The starting design is a nanobody that rests all three CDR loops against a set of strands and neighbouring loops on its target, a DUF3168 domain-containing protein from Hyphomicrobiales. Structures here are modelled and every verdict on binding is a prediction drawn from them, with nothing measured.

Target sequence: MADPAIISGNQAADVSSSSPTSRLVAGVVAVLEAEMTREFYVGPMPDKPADFDLGEREGAVLVHYRSGKGMGVDADADQQRELTIDVHLRLRGLAGRFGVAVQLDAVMGSLLGRQIQGSTRFRYGGDQFVQERDGIWDHVVTFTTTQPAVARRHPDWRPY

Starting nanobody: QVQLQESGGGLVQAGGSLRLSCAASGGVFPYMDIAWFRQAPGKAREFAAGIEYLNGRIDYEDSVKGRFTISRDNAKNTMYLQMNSLKPEDTAVYYCAAGYAFRVGSIKNPKDLDYWGKGTQVTVSS

Numbering is sequential along each chain, with no antibody scheme applied. In CDR3, Phe102 sits among target Met45, Pro49, Phe52, Leu62 and Arg90, Tyr100 lies against target His88, and Asp114 forms a salt bridge with target Arg133. CDR1 meets the strands through Val28 and Tyr31, while CDR2 contributes Glu52, Tyr53 and Leu54. Each mutant is made from and compared with the baseline, the best design so far.

A101G/F102Y is predicted to impair binding severely. In the baseline, Ala101 touches target Pro49 and Phe102 occupies the mostly hydrophobic pocket beside it. The mutant has no reliable pose, so its contacts are unknown. Glycine may loosen CDR3 and the added hydroxyl may suit the pocket poorly, but the two effects cannot be separated.

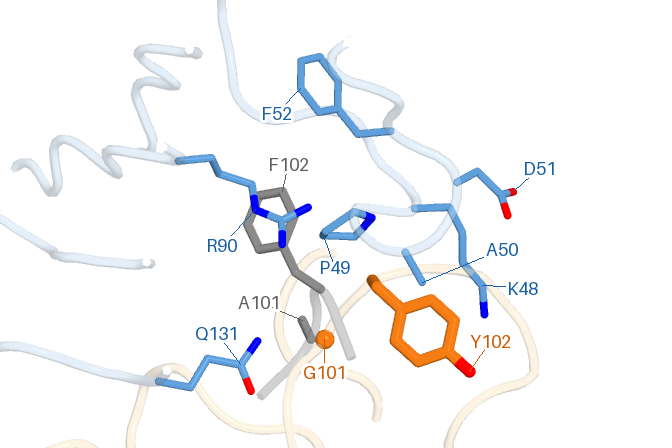
A101G/F102Y is overlaid on the baseline pose near target Pro49, Phe52 and Arg90, with old side chains gray, new ones orange and target residues blue. Throughout, dashed lines are the polar contacts of just the one model drawn; only those that persist from model to model count as bonds in the text.

With Y100N, predicted affinity decreases sharply. The binder's Tyr100 hydrogen-bonds to target His88 and packs against His88, Val130 and Asp138, whereas the asparagine mutant cannot be placed with confidence. The short, neutral amide probably gives up those contacts without supplying anything in return.

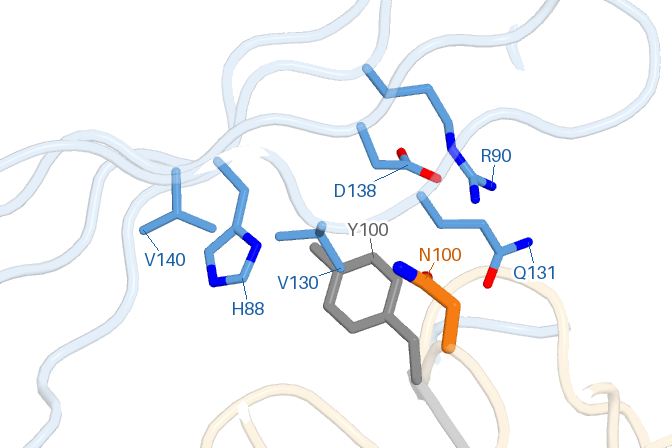
Y100N is shown with target His88, Val130 and Asp138.

G27K/Y100Q is predicted to be highly damaging. Gly27 in CDR1 only grazes target Gln128, and lysine adds bulk and charge there, while glutamine removes the Tyr100 ring from target His88. No dependable pose emerges. The resemblance to Y100N suggests that a neutral amide is again a poor exchange, although the lysine may contribute.

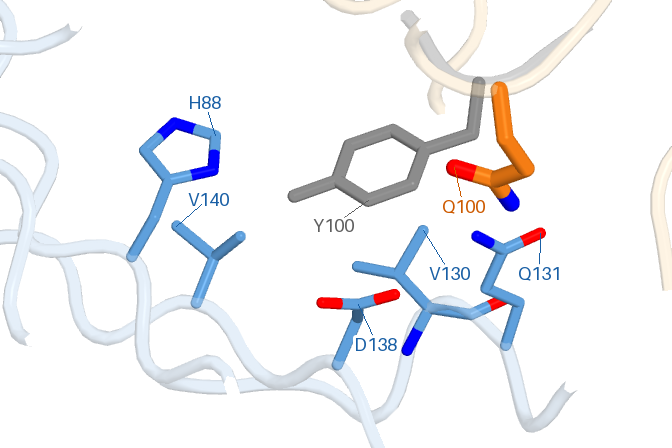
Y100Q is superimposed on the baseline pose beside target His88, Val130 and Asp138.

F102I brings a large decrease in predicted affinity. Isoleucine keeps this CDR3 position hydrophobic, yet the model no longer settles on a binding mode. A shorter, branched side chain presumably cannot span the pocket from target Met45 and Pro49 to Leu62 and Arg90 as the flat ring does.

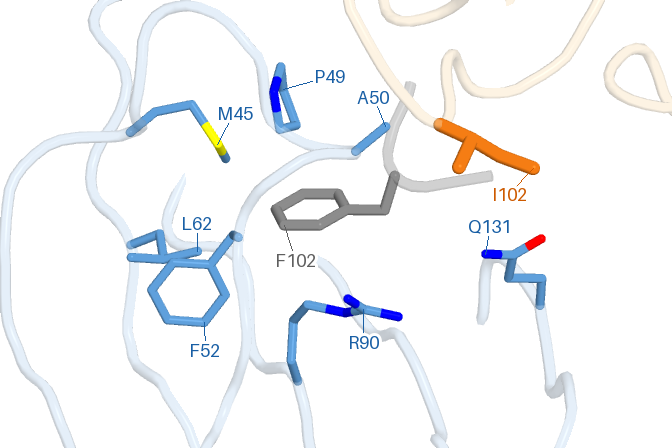
F102I is placed on the baseline pose among target Met45, Pro49, Phe52, Leu62 and Arg90.

Y31F/Y53W is predicted to impair binding greatly. The binder's Tyr31 lies against target Arg66, Asp86 and Val140, and its Tyr53 both touches and hydrogen-bonds to target His64. The mutations remove both hydroxyls from partly polar surroundings and enlarge the CDR2 ring. With no trustworthy pose, the loss cannot be assigned to either.

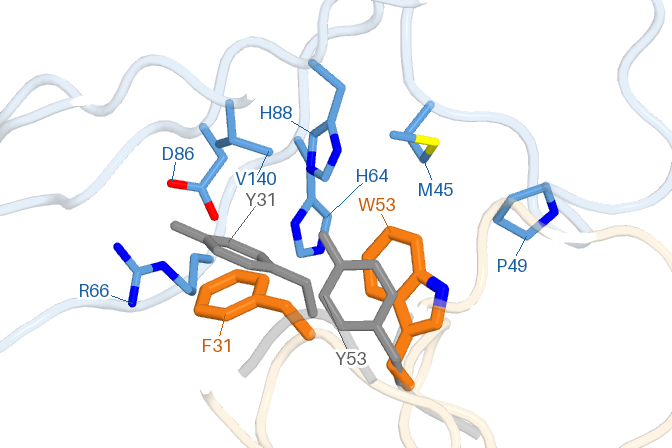
Y31F/Y53W is overlaid on the baseline pose near target His64, Arg66, Asp86 and Val140.

For F102L, predicted affinity decreases steeply. Leucine branches farther from the backbone than isoleucine, but it too leaves the nanobody without a convincing placement. Hydrophobicity alone seems insufficient in this pocket, where an aromatic ring can pack with target Phe52 and offer a broad surface to Arg90.

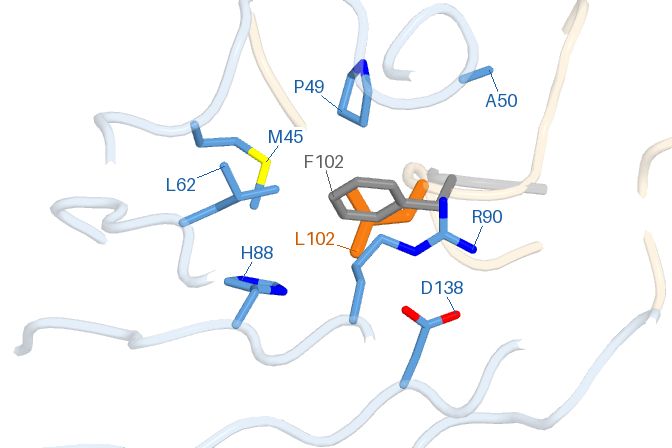
F102L is set on the baseline pose with target Met45, Pro49, Leu62 and Arg90.

Y100D is predicted to improve binding and becomes the baseline. The tyrosine's contacts with target His88 and Val130 give way to a salt bridge with Arg90 and a hydrogen bond and packing with Gln131. Since the similarly sized asparagine fares so badly, the negative charge is the likely benefit, apparently outweighing the nearness of target Asp138. The interface also shifts: binder Tyr31 leaves target Asp86 for Gln128 and Val130, binder Tyr53 loses its hold on target His64, and binder Asp114 adds packing against target Arg133.

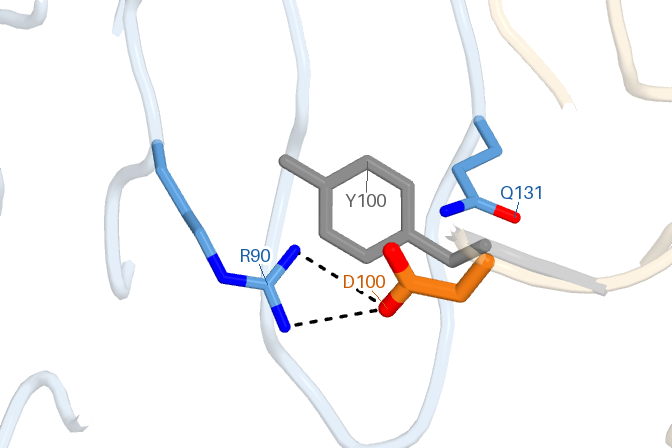
Y100D is shown with target Arg90 and Gln131, the previous binder overlaid on the new pose.

F102Y/Y115W is predicted to be severely damaging. In this baseline, Phe102 also reaches target His88, and Tyr115, farther along CDR3, leans on target Arg133. The mutant's contacts cannot be modelled reliably. Both mutants carrying F102Y fare badly, which casts suspicion on the hydroxyl, though neither tests it alone.

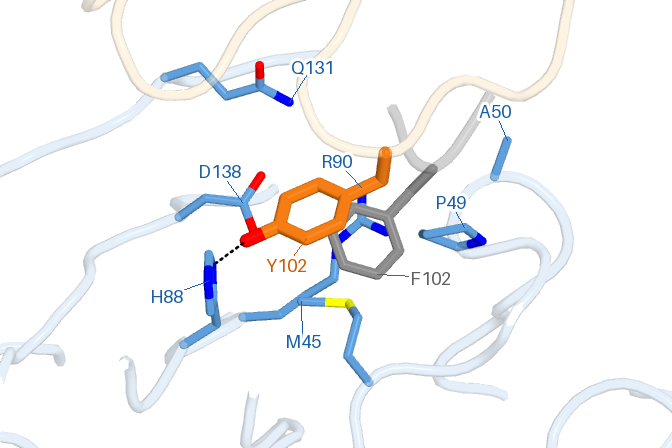
F102Y appears among target Met45, Pro49, His88 and Arg90.

Predicted affinity decreases greatly with M32S/F102D. Met32 in CDR1 only brushes target Gln131, whereas Phe102 fills the pocket, and no credible pose remains after the change. Aspartate is the likelier cause, since it removes the ring and brings a charge among nonpolar side chains, but a cost from serine is not excluded.

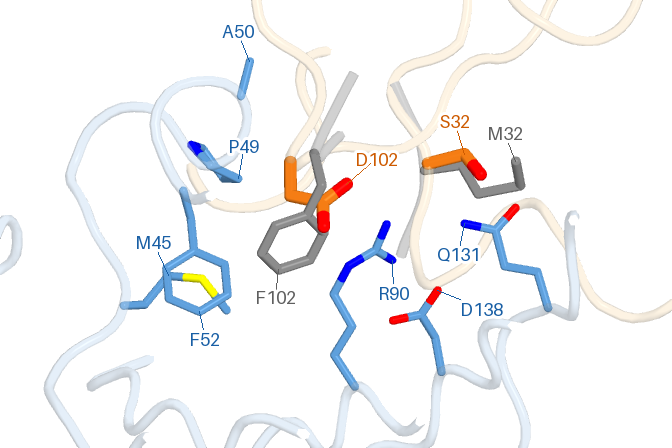
M32S/F102D is laid over the baseline pose near target Met45, Phe52, Arg90 and Gln131.

G26T/F102V is predicted to impair binding heavily. Gly26 in CDR1 makes glancing contact with target Phe129, Val130 and Gln131, and threonine may restrict the loop there. Valine offers the pocket even less surface than leucine or isoleucine, so the uncertain pose fits a need for the Phe102 ring, without isolating it.

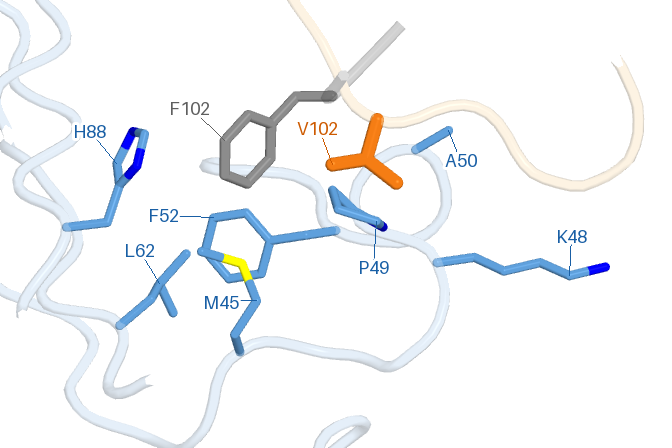
F102V is superimposed on the baseline pose among target Met45, Pro49, Phe52 and Leu62.

A101P is predicted to be advantageous and joins Y100D in the baseline. Like alanine, proline packs against target Pro49 and keeps a main-chain hydrogen bond with target Ala50, so the contacts do not explain the gain. Its ring may hold CDR3 in the bound shape between Asp100 and Phe102.

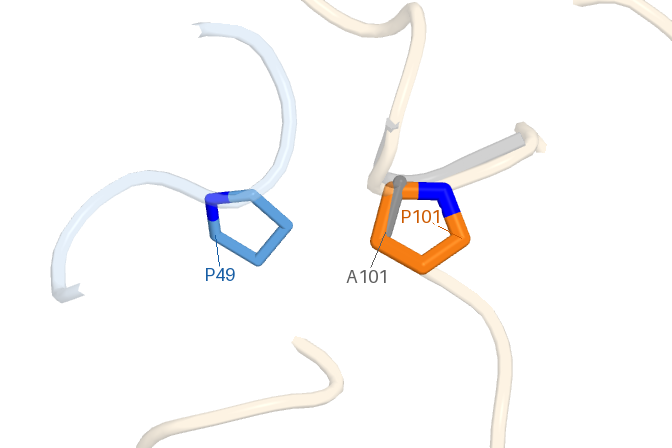
A101P is shown beside target Pro49.

With P30E/V104T, predicted affinity increases, and both mutations are carried forward. Pro30 in CDR1 has no lasting contact, whereas Glu30 forms a salt bridge with target Arg66. Position 104 in CDR3 merely skims target Ala50 with either side chain. Binder Val28 also gains a main-chain hydrogen bond with target Val130, while binder Met32 loses its packing there. The new charge pair is a plausible explanation, but neither mutation is tested separately.

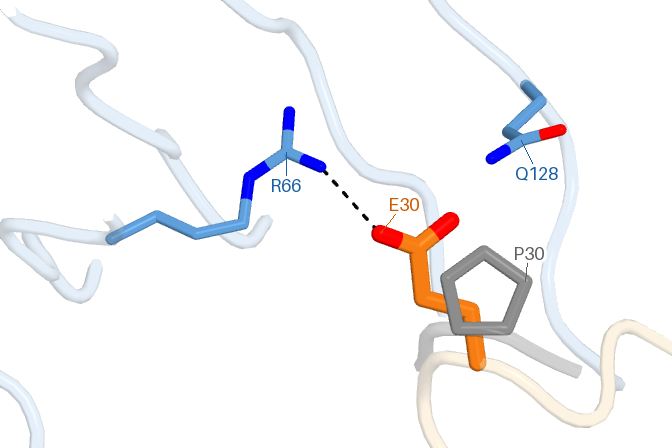
P30E is shown with target Arg66 and Gln128.

V28T/Y53W is predicted to improve binding, and the pair enters the baseline. In CDR1, Thr28 exchanges valine's packing on target Gln128 and Val130 for a hydrogen bond to the Phe129 backbone, keeping the main-chain bond to Val130. In CDR2, where tyrosine has only marginal contacts, the larger Trp53 packs against target Met45 and Pro49. Binder Tyr31 loses its contact with target Gln128. Either mutation could supply the gain. Tryptophan is evidently acceptable here, so the Y31F/Y53W result may reflect Y31F or the different baseline.

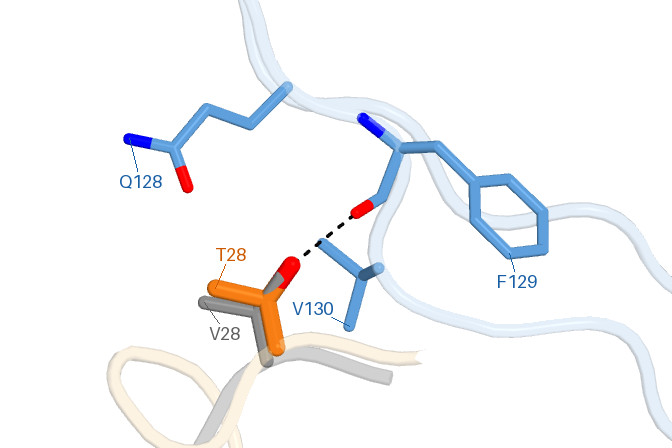
V28T appears alongside target Gln128, Phe129 and Val130.

Y31R/D114E causes a large decrease in predicted affinity. Arg31 retains the tyrosine's packing on target Val130 and Val140 and gains a salt bridge with Asp86, but it brings a positive charge close to target Arg66. Glu114 still touches target Arg133 but lacks the salt bridge that aspartate makes. Repulsion, the lost charge pair or both probably outweigh the new bridge.

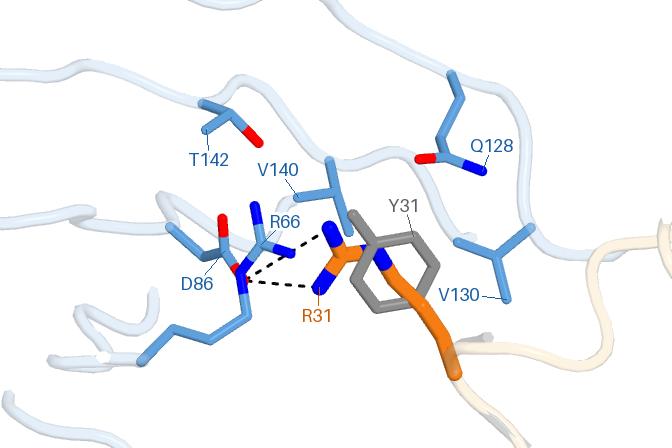
Y31R is shown among target Arg66, Asp86, Val130 and Val140.

G56D/I58T is predicted to be tolerated, with essentially no change, and the baseline stays as it is. Neither CDR2 position contacts the target consistently before or after, which probably accounts for the result. Elsewhere, binder Trp53 loses its packing on target Pro49, and binder Arg103 is no longer close to the like charge of target Arg90.

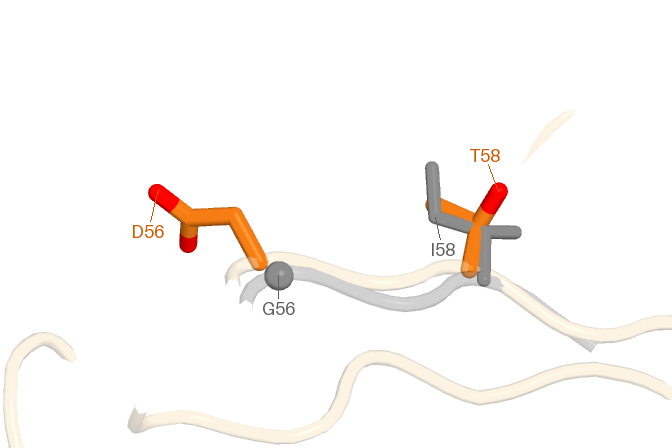
G56D/I58T is shown with no target residue near enough to draw.

W53N is predicted to impair binding and is not kept. The binder's Trp53 covers target Met45 and Pro49, whereas asparagine makes no steady contact, and neighbouring Leu54 loses its packing on target Asp47. This single mutation suggests that a large ring is useful against this nonpolar patch.

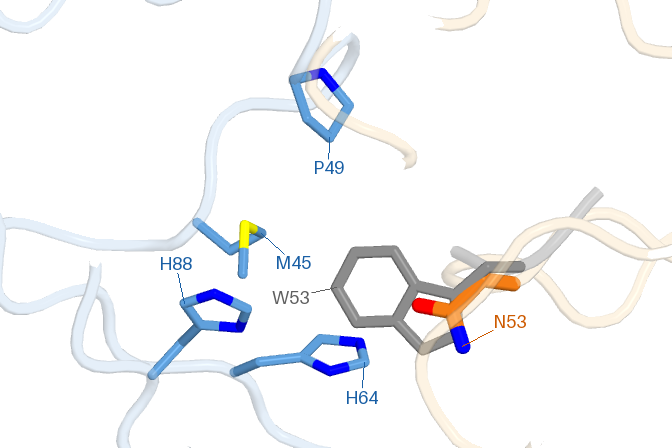
W53N is shown with target Met45, Pro49, His64 and His88.

The best design overall carries V28T/P30E/Y53W/Y100D/A101P/V104T. Its predicted affinity is far higher than that of the start, and its interface is modelled with confidence.

Final nanobody: QVQLQESGGGLVQAGGSLRLSCAASGGTFEYMDIAWFRQAPGKAREFAAGIEWLNGRIDYEDSVKGRFTISRDNAKNTMYLQMNSLKPEDTAVYYCAAGDPFRTGSIKNPKDLDYWGKGTQVTVSS

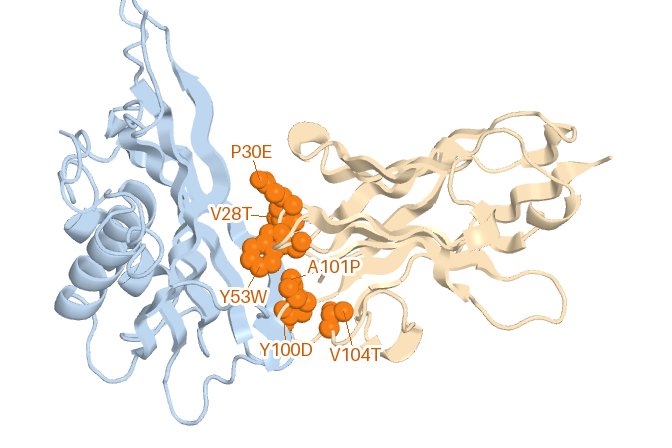
The whole final complex is shown with the target pale blue, the binder pale orange and side chains that differ from the start as orange spheres.

The predictions favor a binder anchored by phenylalanine at 102, in the target pocket formed by Met45, Pro49, Phe52, Leu62, His88 and Arg90. Proline at 101, a large ring at 53 and leucine at 54 extend the nonpolar contact around target Pro49. Around this core, they favor acidic side chains facing the target's arginines: Asp100 for Arg90, Glu30 for Arg66 and Asp114 for Arg133. Along the strands, the favored CDR1 has Thr28 hydrogen-bonding to the target backbone and Tyr31 covering target Val130 and Val140. Support for Thr28 and Glu30 is less direct, as each arrives with a second mutation.

The predictions argue against replacing Phe102, even with another hydrophobic residue, and against a neutral amide at 100 or asparagine at 53. They also disfavor arginine at 31 combined with glutamate at 114, which suggests that a new charge must suit all its neighbours on the target, beyond the one it pairs with.